# Nanobody substitutions at a mixed polar and hydrophobic site on SUI1

How does a binder cover hydrophobic side chains while satisfying the charges and exposed backbone around them? That is the problem at this site on the protein translation factor SUI1 homolog from Thermococcus onnurineus, where helices and loops place leucine and phenylalanine among acidic residues and lysines.

Target sequence: MPRIVNPLDEMLFKEVLKEQQRIRVYIEKARYGKLKTIIEGIDEKEFDLEDIAKKLKAKLACGGTVKKGRIELQGDHREKVKKLLADLGFSEDLIEIE

Starting nanobody: QVQLVETGGGLVQPGGSLRLSCTASGFLFEFLIMHWVRQAPGKGLEWLSSINIEGDKTSYADSVKGRFTISRDNAKNTLYLQMNSLQPDDTAVYFCARTPVGSRLGKMDYWGQGTQVTVSS

The two are predicted to dock like this:
């Protein structure tokens, strides 16, 4: 079981949003002319990307996978992914739809 | 518009009890691990308790074990802290905080404005 982190680091509470890495959401072409939505920039050392992908796939009713530190979702989900990531605890201010 | 709104603080005598509430909006509360922390006057933040998404696994700082109980009601998007046997050194502003989905270390990324608890005779 992962250890629950003690929040003695005042930095986590007050400064976490100032220096966070940008999350990029964009489209790539898949086989046979299909599209996939790519979510890039979530640090897999800090986050379990498979858990995030599982919840996104469930909410979007789509397939997808995690490859090379990126979440790949079948279809074009750009209109919904920013809100969904925010719903899962990622700051909307750091999410860029390209 | 992520919001965490803490309520239920107040003035209480030593040995007394209070129940704090934290109402969440703007995110999927039932998917996030939640926490209570506090800040006493002139001190840093102190972690008190955490609860998993189902509400069936909890943890507590040694300073509050046996006196404080964390719970959650996912249908109401509300987190609770029952505080018993309060003493003057429990005087602080109490905050609820969340952890994003998938976080391996459980780091907190957002907290509310807090509610004041004052334990004084």
């Amino acid at each position: 079981m992962p250890r629950i982190v003690n929040p003695l680091d005042e930095m986590l509470f007050k400064e976490v949003l100032k220096e966070q890495q940008r999350i990029r959401v964009y489209i790539e072409k898949a086989r046979y002319g299909k599209l996939k939505t790519i979510i890039e920039g979530i640090d897999e050392k800090e986050f379990d990307l498979e858990d995030i992908a599982k919840k996104l796939k469930a909410k979007l009713a789509c397939g997808g996978t995690v490859k090379k530190g990126r979440i790949e979702l079948q279809g074009d989900h750009r209109e919904k992914v920013k809100k969904l990531l925010a719903d899962l605890g990622f700051s909307e201010d750091l999410i860029e739809i390209e | 518009q992520v919001q965490l709104v803490e309520t239920g603080g107040g003035l209480v005598q030593p040995g007394g009890s209070l129940r704090l509430s934290c109402t969440a909006s703007g995110f999927l509360f039932e998917f996030l691990i939640m926490h209570w922390v506090r800040q006493a006057p002139g001190k840093g933040l102190e972690w008190l308790s955490s609860i998993n998404i189902e509400g069936d696994k909890t943890s507590y700082a040694d300073s509050v074990k046996g006196r404080f109980t964390i719970s959650r009601d996912n249908a109401k998007n509300t987190l609770y802290l029952q505080m018993n046997s309060l003493q003057p050194d429990d005087t602080a502003v109490y905050f609820c905080a969340r952890t994003p989905v998938g976080s391996r270390l459980g780091k907190m990324d957002y907290w509310g404005q807090g509610t004041q608890v004052t334990v004084s005779s």

All structures and outcomes here come from computer models, and none has been checked by experiment. Numbering is sequential along each chain, without an antibody scheme. Each mutant is built on and compared with the baseline, the best design so far.

## Leucine 105 to serine

Binder Leu105, in CDR3, only grazes target Arg3, Val5 and Glu46. What does a small polar serine do here?

Prediction: The mutant outperforms the start in silico and becomes the baseline. Ser105 brushes target Ile4 and Glu46, while binder Arg98 loses contact with target Gly89. A position with so little packing may suit a water-friendly side chain.

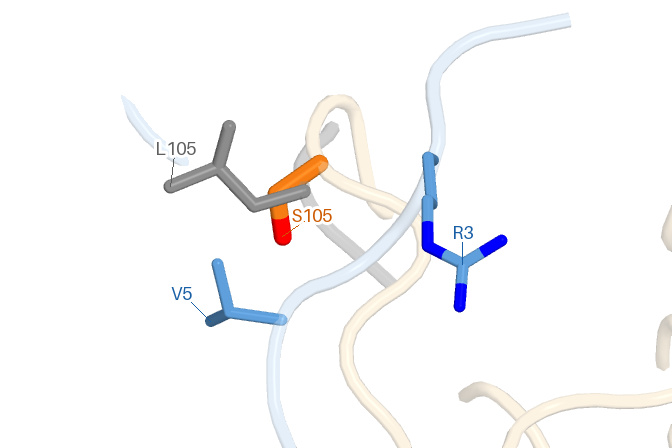
Leucine 105 to serine is shown with the old side chain gray, the new one orange, and target Arg3 and Val5 blue. These views use one predicted model apiece and draw its polar contacts as dashes; the text counts only contacts that most of the models share.

## Glycine 26 to tyrosine

In CDR1, binder Gly26 lightly contacts target Asp87. How does tyrosine compare?

Prediction: It is expected to reduce affinity sharply, and no reliable binding arrangement emerges. The contacts do not explain this, though the loop may need glycine's flexibility.

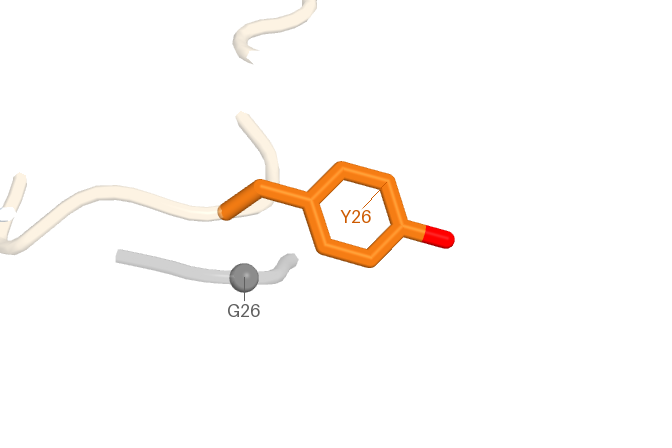
Glycine 26 to tyrosine appears with no target residue close enough to draw.

## Serine 103 to glycine

Binder Ser103, in CDR3, rests against Phe47 in a target loop. What follows from removing its side chain?

Prediction: The mutant scores far below the baseline. The binder shifts, and Gly103 only skims target Glu46 and Phe47. Lost packing and a looser loop may both contribute.

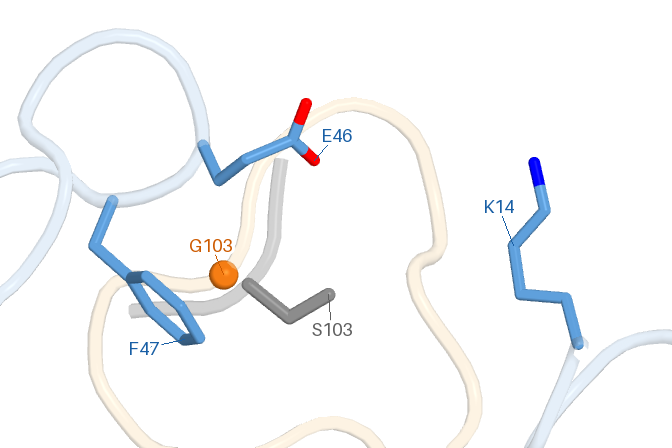
Serine 103 to glycine is drawn with target Lys14, Glu46 and Phe47.

## Serine 103 to tryptophan

What if a large aromatic side chain takes this serine's place against target Phe47?

Prediction: Tryptophan is predicted to weaken binding. It lies against target Glu46 and Phe47 and hydrogen-bonds to Glu46, but the binder moves. Serine may be the size that makes contact without displacing the loop.

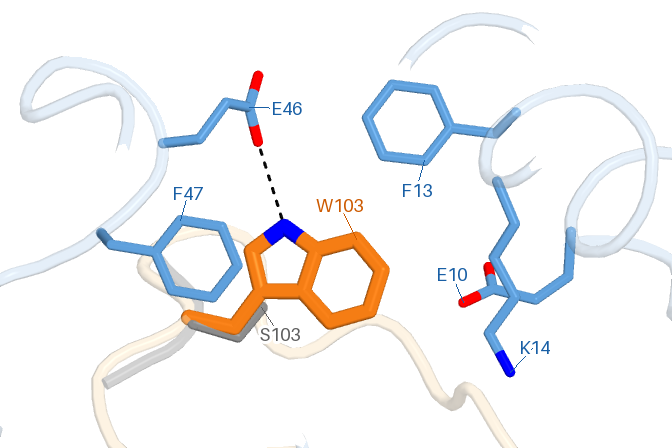
Serine 103 to tryptophan appears with target residues including Phe13, Glu46 and Phe47.

## Arginine 104 to tyrosine

Binder Arg104, in CDR3, lies along target Glu46, Phe47 and Asp48. Its side chain hydrogen-bonds to the target backbone at Glu44 and Phe47, and its backbone pairs with that of Glu46. How does tyrosine fare?

Prediction: This mutant underperforms in silico. Tyr104 keeps the backbone pairing and covers target Lys45 through Asp48, but the side-chain hydrogen bonds disappear. Packing apparently cannot replace arginine's donors.

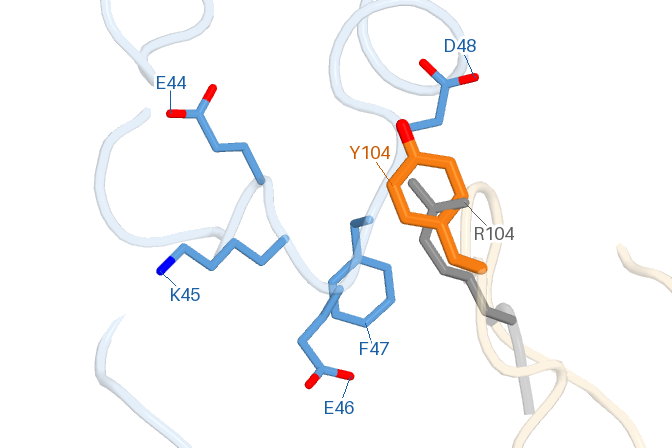
Arginine 104 to tyrosine is shown beside target Glu44 through Asp48.

## Aspartate 109 to alanine

Binder Asp109, in CDR3, makes only glancing contact with target Gly89. What is the effect of alanine?

Prediction: The substitution is predicted to be very harmful, leaving the binder's placement uncertain. So faint a contact cannot account for that; perhaps the carboxylate helps shape CDR3.

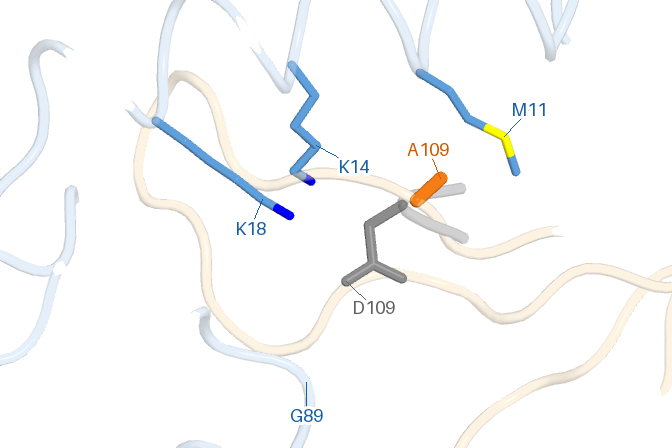
Aspartate 109 to alanine is laid onto the baseline pose, with target Met11, Lys14, Lys18 and Gly89.

## Glycine 102 to aspartate

The backbone of binder Gly102, in CDR3, hydrogen-bonds to target Asp51 and to the backbone of target Asp48. What does aspartate do here?

Prediction: Binding is predicted to weaken greatly, and no dependable complex forms in the model. An added carboxylate probably crowds this close approach and repels the target's aspartates.

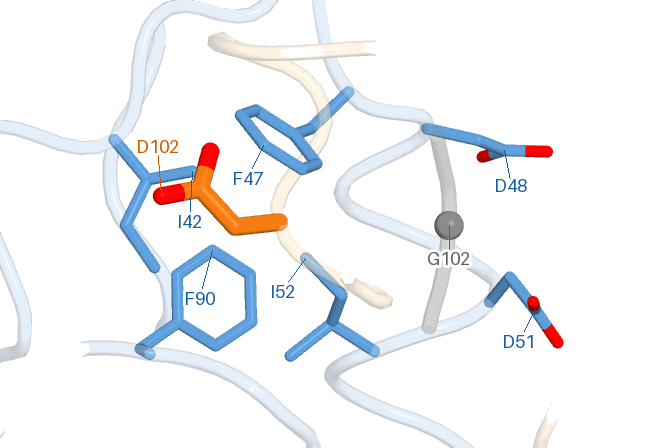
Aspartate replacing glycine 102 is laid onto the baseline pose, near target Asp48, Asp51 and Ile52.

## Glycine 102 to tyrosine

How does uncharged tyrosine fare in place of the same glycine, beside target Asp48 and Asp51?

Prediction: It also scores far below the baseline, without a trustworthy placement. Charge alone cannot explain both mutants, which suggests a need for glycine's small size or backbone geometry.

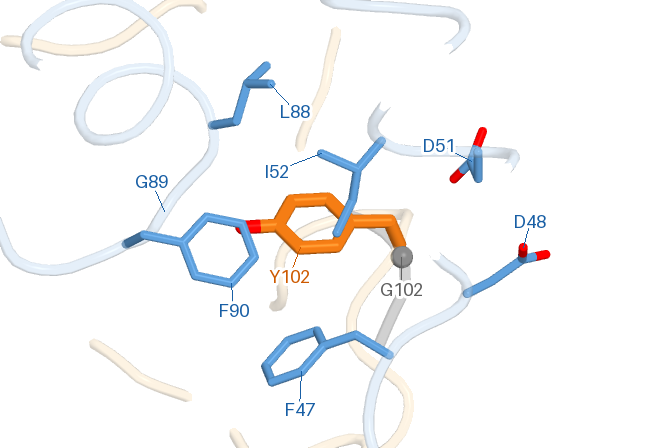
Glycine 102 to tyrosine is laid onto the baseline pose, near target Phe47, Asp48 and Asp51.

## Valine 101 to leucine

Binder Val101, in CDR3, nestles against the target's helical Ile52, Lys55 and Leu88, and shares a backbone hydrogen bond with Leu88. What does one more carbon change?

Prediction: Leucine is predicted to be harmless but no better, so valine stays. The same contacts persist, and binder Leu28 now also meets target Leu88. Extra hydrophobic surface seems to add little.

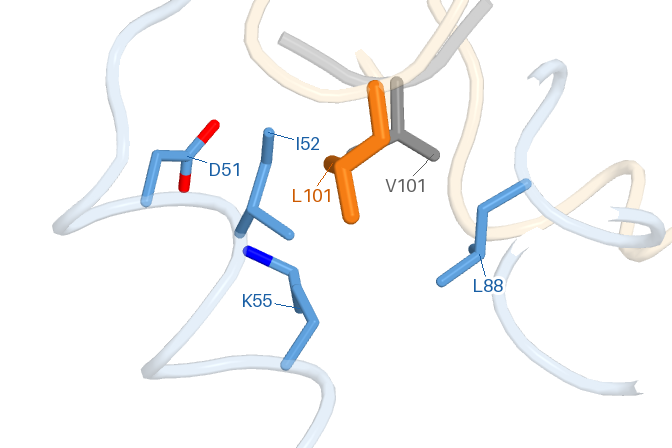
Valine 101 to leucine is drawn with target Asp51, Ile52, Lys55 and Leu88.

## Leucine 32 to aspartate

Binder Leu32, in CDR1, leans on target Leu88. What happens with aspartate, similar in shape but charged?

Prediction: Affinity is expected to fall steeply, and the model settles on no convincing complex. Pressing a carboxylate against leucine would likely strip away its water without offering a polar partner.

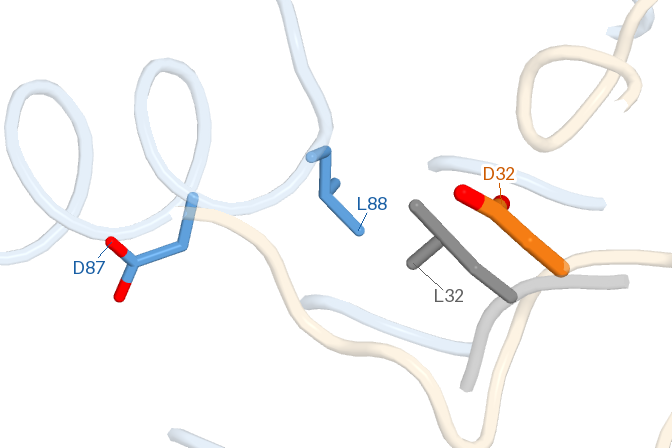
Leucine 32 to aspartate appears beside target Asp87 and Leu88.

## Valine 101 to alanine

Binder Val101 still touches target Ile52, Lys55 and Leu88. What comes of trimming it to a methyl group?

Prediction: Alanine is expected to enhance affinity and joins Ser105 in the baseline. It gives up target Ile52 and Lys55 but keeps its packing and backbone bond with Leu88. The backbone of binder Phe31 gains a hydrogen bond to target Lys55, possibly because the smaller residue leaves the lysine more room.

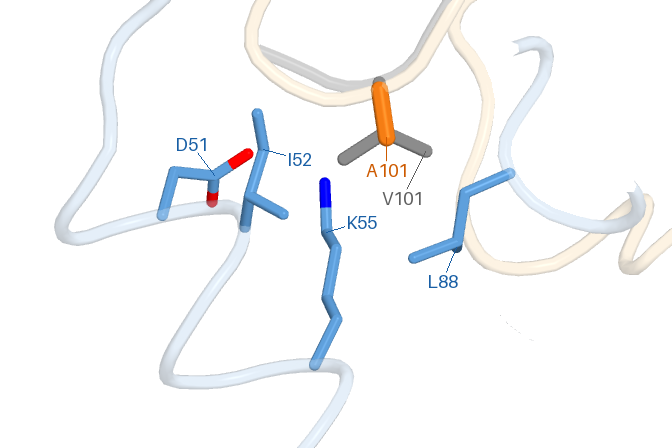
Valine 101 to alanine is shown with target Asp51, Ile52, Lys55 and Leu88.

## Arginine 104 to tyrosine, alongside Ala101

In the new baseline, binder Arg104 retains its hydrogen bonds to target Glu44, Glu46 and Phe47. How does tyrosine behave in this setting?

Prediction: The mutant underperforms severely in silico. The binder docks differently, with the Tyr104 backbone hydrogen-bonding to target Asp93. The larger penalty suggests that a substitution's cost depends on its neighbors.

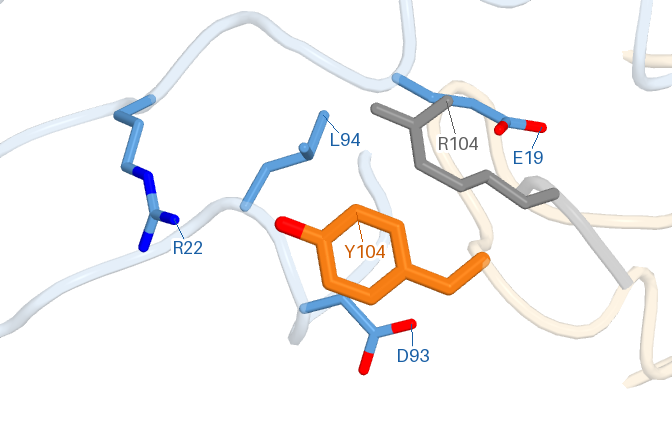
Arginine 104 to tyrosine appears with target Glu19, Arg22, Asp93 and Leu94, the old binder laid onto the new pose.

## Alanine 101 to tryptophan

Binder Ala101 meets target Leu88 through packing and a backbone bond. What does the much larger tryptophan bring?

Prediction: It scores far below the baseline. Trp101 keeps the backbone bond, contacts target Asp51, Ile52, Lys55 and Leu88, and hydrogen-bonds to Asp51. However, the binder shifts: its Phe27 leaves target Asp87, its Leu28 leaves target Lys59, and its Phe31 loses the bond to target Lys55. Bulk here seems to gain local contacts at CDR1's expense.

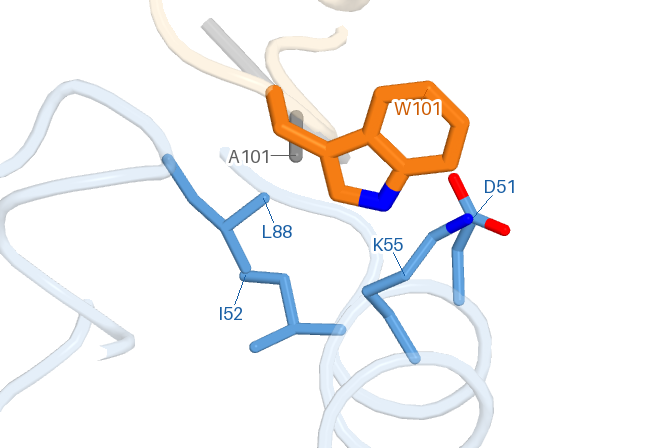
Alanine 101 to tryptophan is drawn among target Asp51, Ile52, Lys55 and Leu88.

## Leucine 32 to isoleucine

Binder Leu32 sits against target Leu88. How does its isomer compare?

Prediction: Isoleucine is predicted to weaken binding substantially. It still touches target Leu88, but the binder moves, its Trp47 reaching target Leu8 and its Phe31 losing the bond to target Lys55. Shape appears to matter here as well as hydrophobicity.

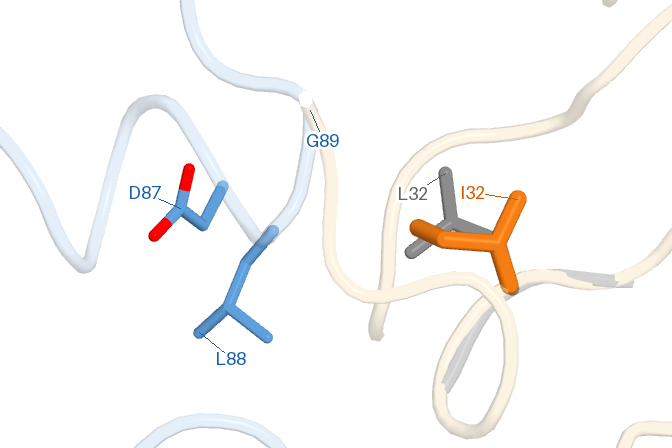
Leucine 32 to isoleucine appears with target Asp87, Leu88 and Gly89, the old binder laid onto the new pose.

## Arginine 104 to isoleucine

Binder Arg104 bonds to and lies along the target loop from Glu44 to Asp48. What does branched, nonpolar isoleucine do instead?

Prediction: A large loss of affinity is expected. The binder takes a different position, with Ile104 just grazing target Asp93, plausibly because this side chain cannot hydrogen-bond to the loop.

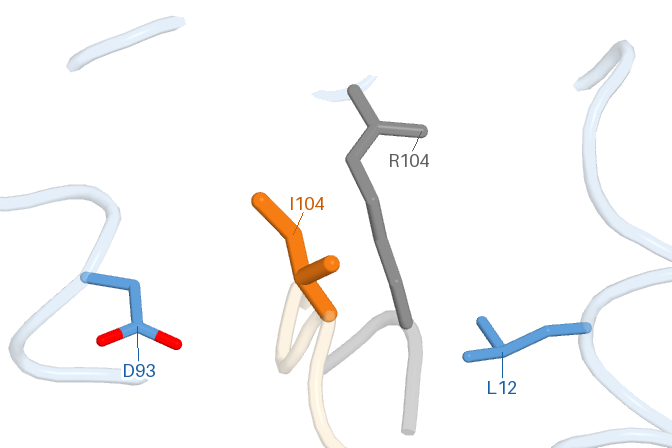
Arginine 104 to isoleucine is shown with target Leu12 and Asp93, the old binder superimposed on the new pose.

## Arginine 104 to leucine

Leucine branches farther from the backbone. How does it fare in place of binder Arg104 on the same target loop?

Prediction: It too is predicted to be very harmful. The binder shifts, leaving Leu104 faintly touching target Asp93. Every replacement tried points to arginine's reach and hydrogen bonds, perhaps aided by its positive charge beside an acidic loop.

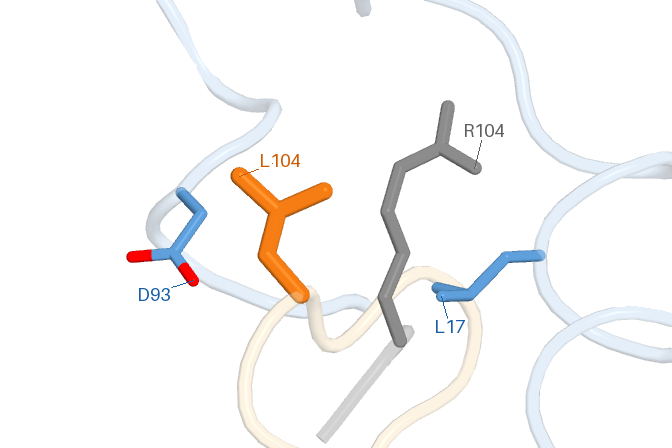
Arginine 104 to leucine is drawn with target Leu17 and Asp93, the old binder superimposed on the new pose.

## Isoleucine 53 to aspartate

Binder Ile53, in CDR2, scarcely reaches target Lys55. What does a negative charge do here?

Prediction: Aspartate is predicted to strengthen binding and is carried forward. The binder shifts, and Asp53 forms a salt bridge with target Lys55. It also approaches target Asp51, but the attraction apparently outweighs that repulsion.

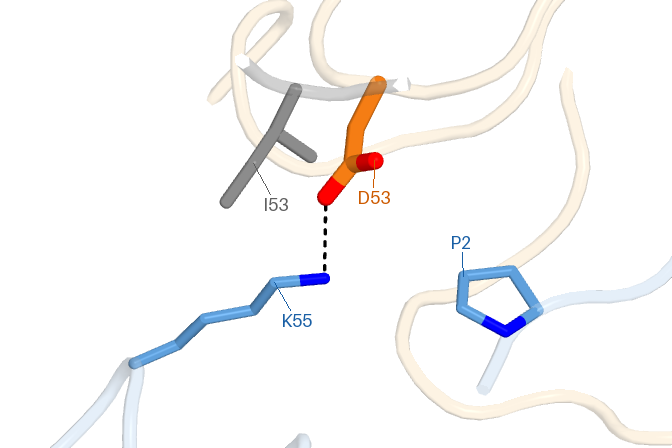
Isoleucine 53 to aspartate appears with target Pro2 and Lys55.

## Lysine 57 to arginine

Binder Lys57, in CDR2, has no consistent contact with the target. What is the effect of arginine?

Prediction: The mutant scores about level with the baseline, so lysine stays. Arginine finds no lasting partner either, which fits a position outside the interface.

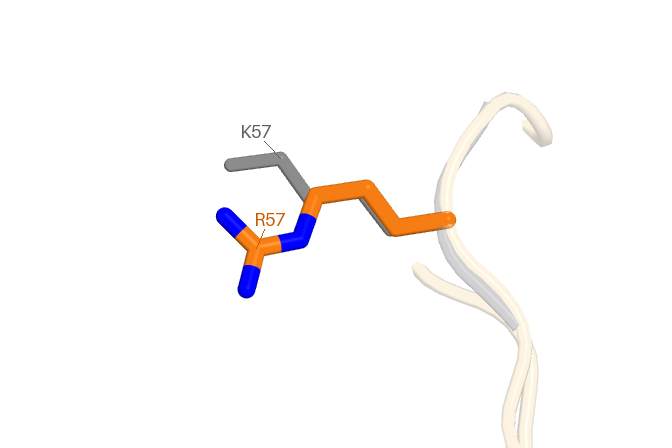
Lysine 57 to arginine is shown with the old binder laid onto the new pose and no target residue near enough to draw.

## What this target wants from a binder

The best design combines leucine 105 to serine, valine 101 to alanine and isoleucine 53 to aspartate. It far outperforms the start in silico, and its interface is predicted with confidence.

Final sequence: QVQLVETGGGLVQPGGSLRLSCTASGFLFEFLIMHWVRQAPGKGLEWLSSINDEGDKTSYADSVKGRFTISRDNAKNTLYLQMNSLQPDDTAVYFCARTPAGSRSGKMDYWGQGTQVTVSS

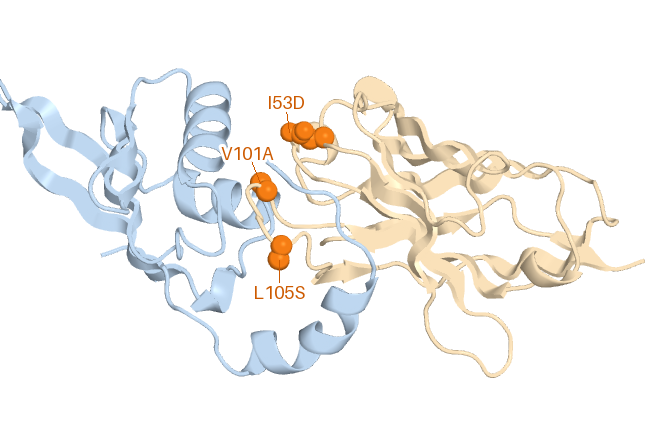
The final complex shows the target in pale blue and the binder in pale orange, with the substituted side chains as orange spheres.

The predictions favor a CDR3 that hydrogen-bonds to the target's backbone: small Ala101 at target Leu88, Gly102 at target Asp48, and Arg104 along the target's acidic loop, with compact Ser103 against target Phe47. In CDR1, they favor leucine at position 32, which joins binder Phe31 on target Leu88, while binder Phe27 and Leu28 cover target Asp87. Around this core, they favor serine at binder position 105 and an acid at 53 facing target Lys55. Binder Glu30 forms a similar modelled salt bridge with target Lys59, though no mutant isolates its value.

The predictions disfavor tryptophan at binder position 101 or 103, glycine at 103, added side chains at 102, uncharged replacements for Arg104, and aspartate or altered branching at 32. They also favor keeping binder Gly26 and Asp109, where sparse contact in the baseline does not mean freedom to substitute.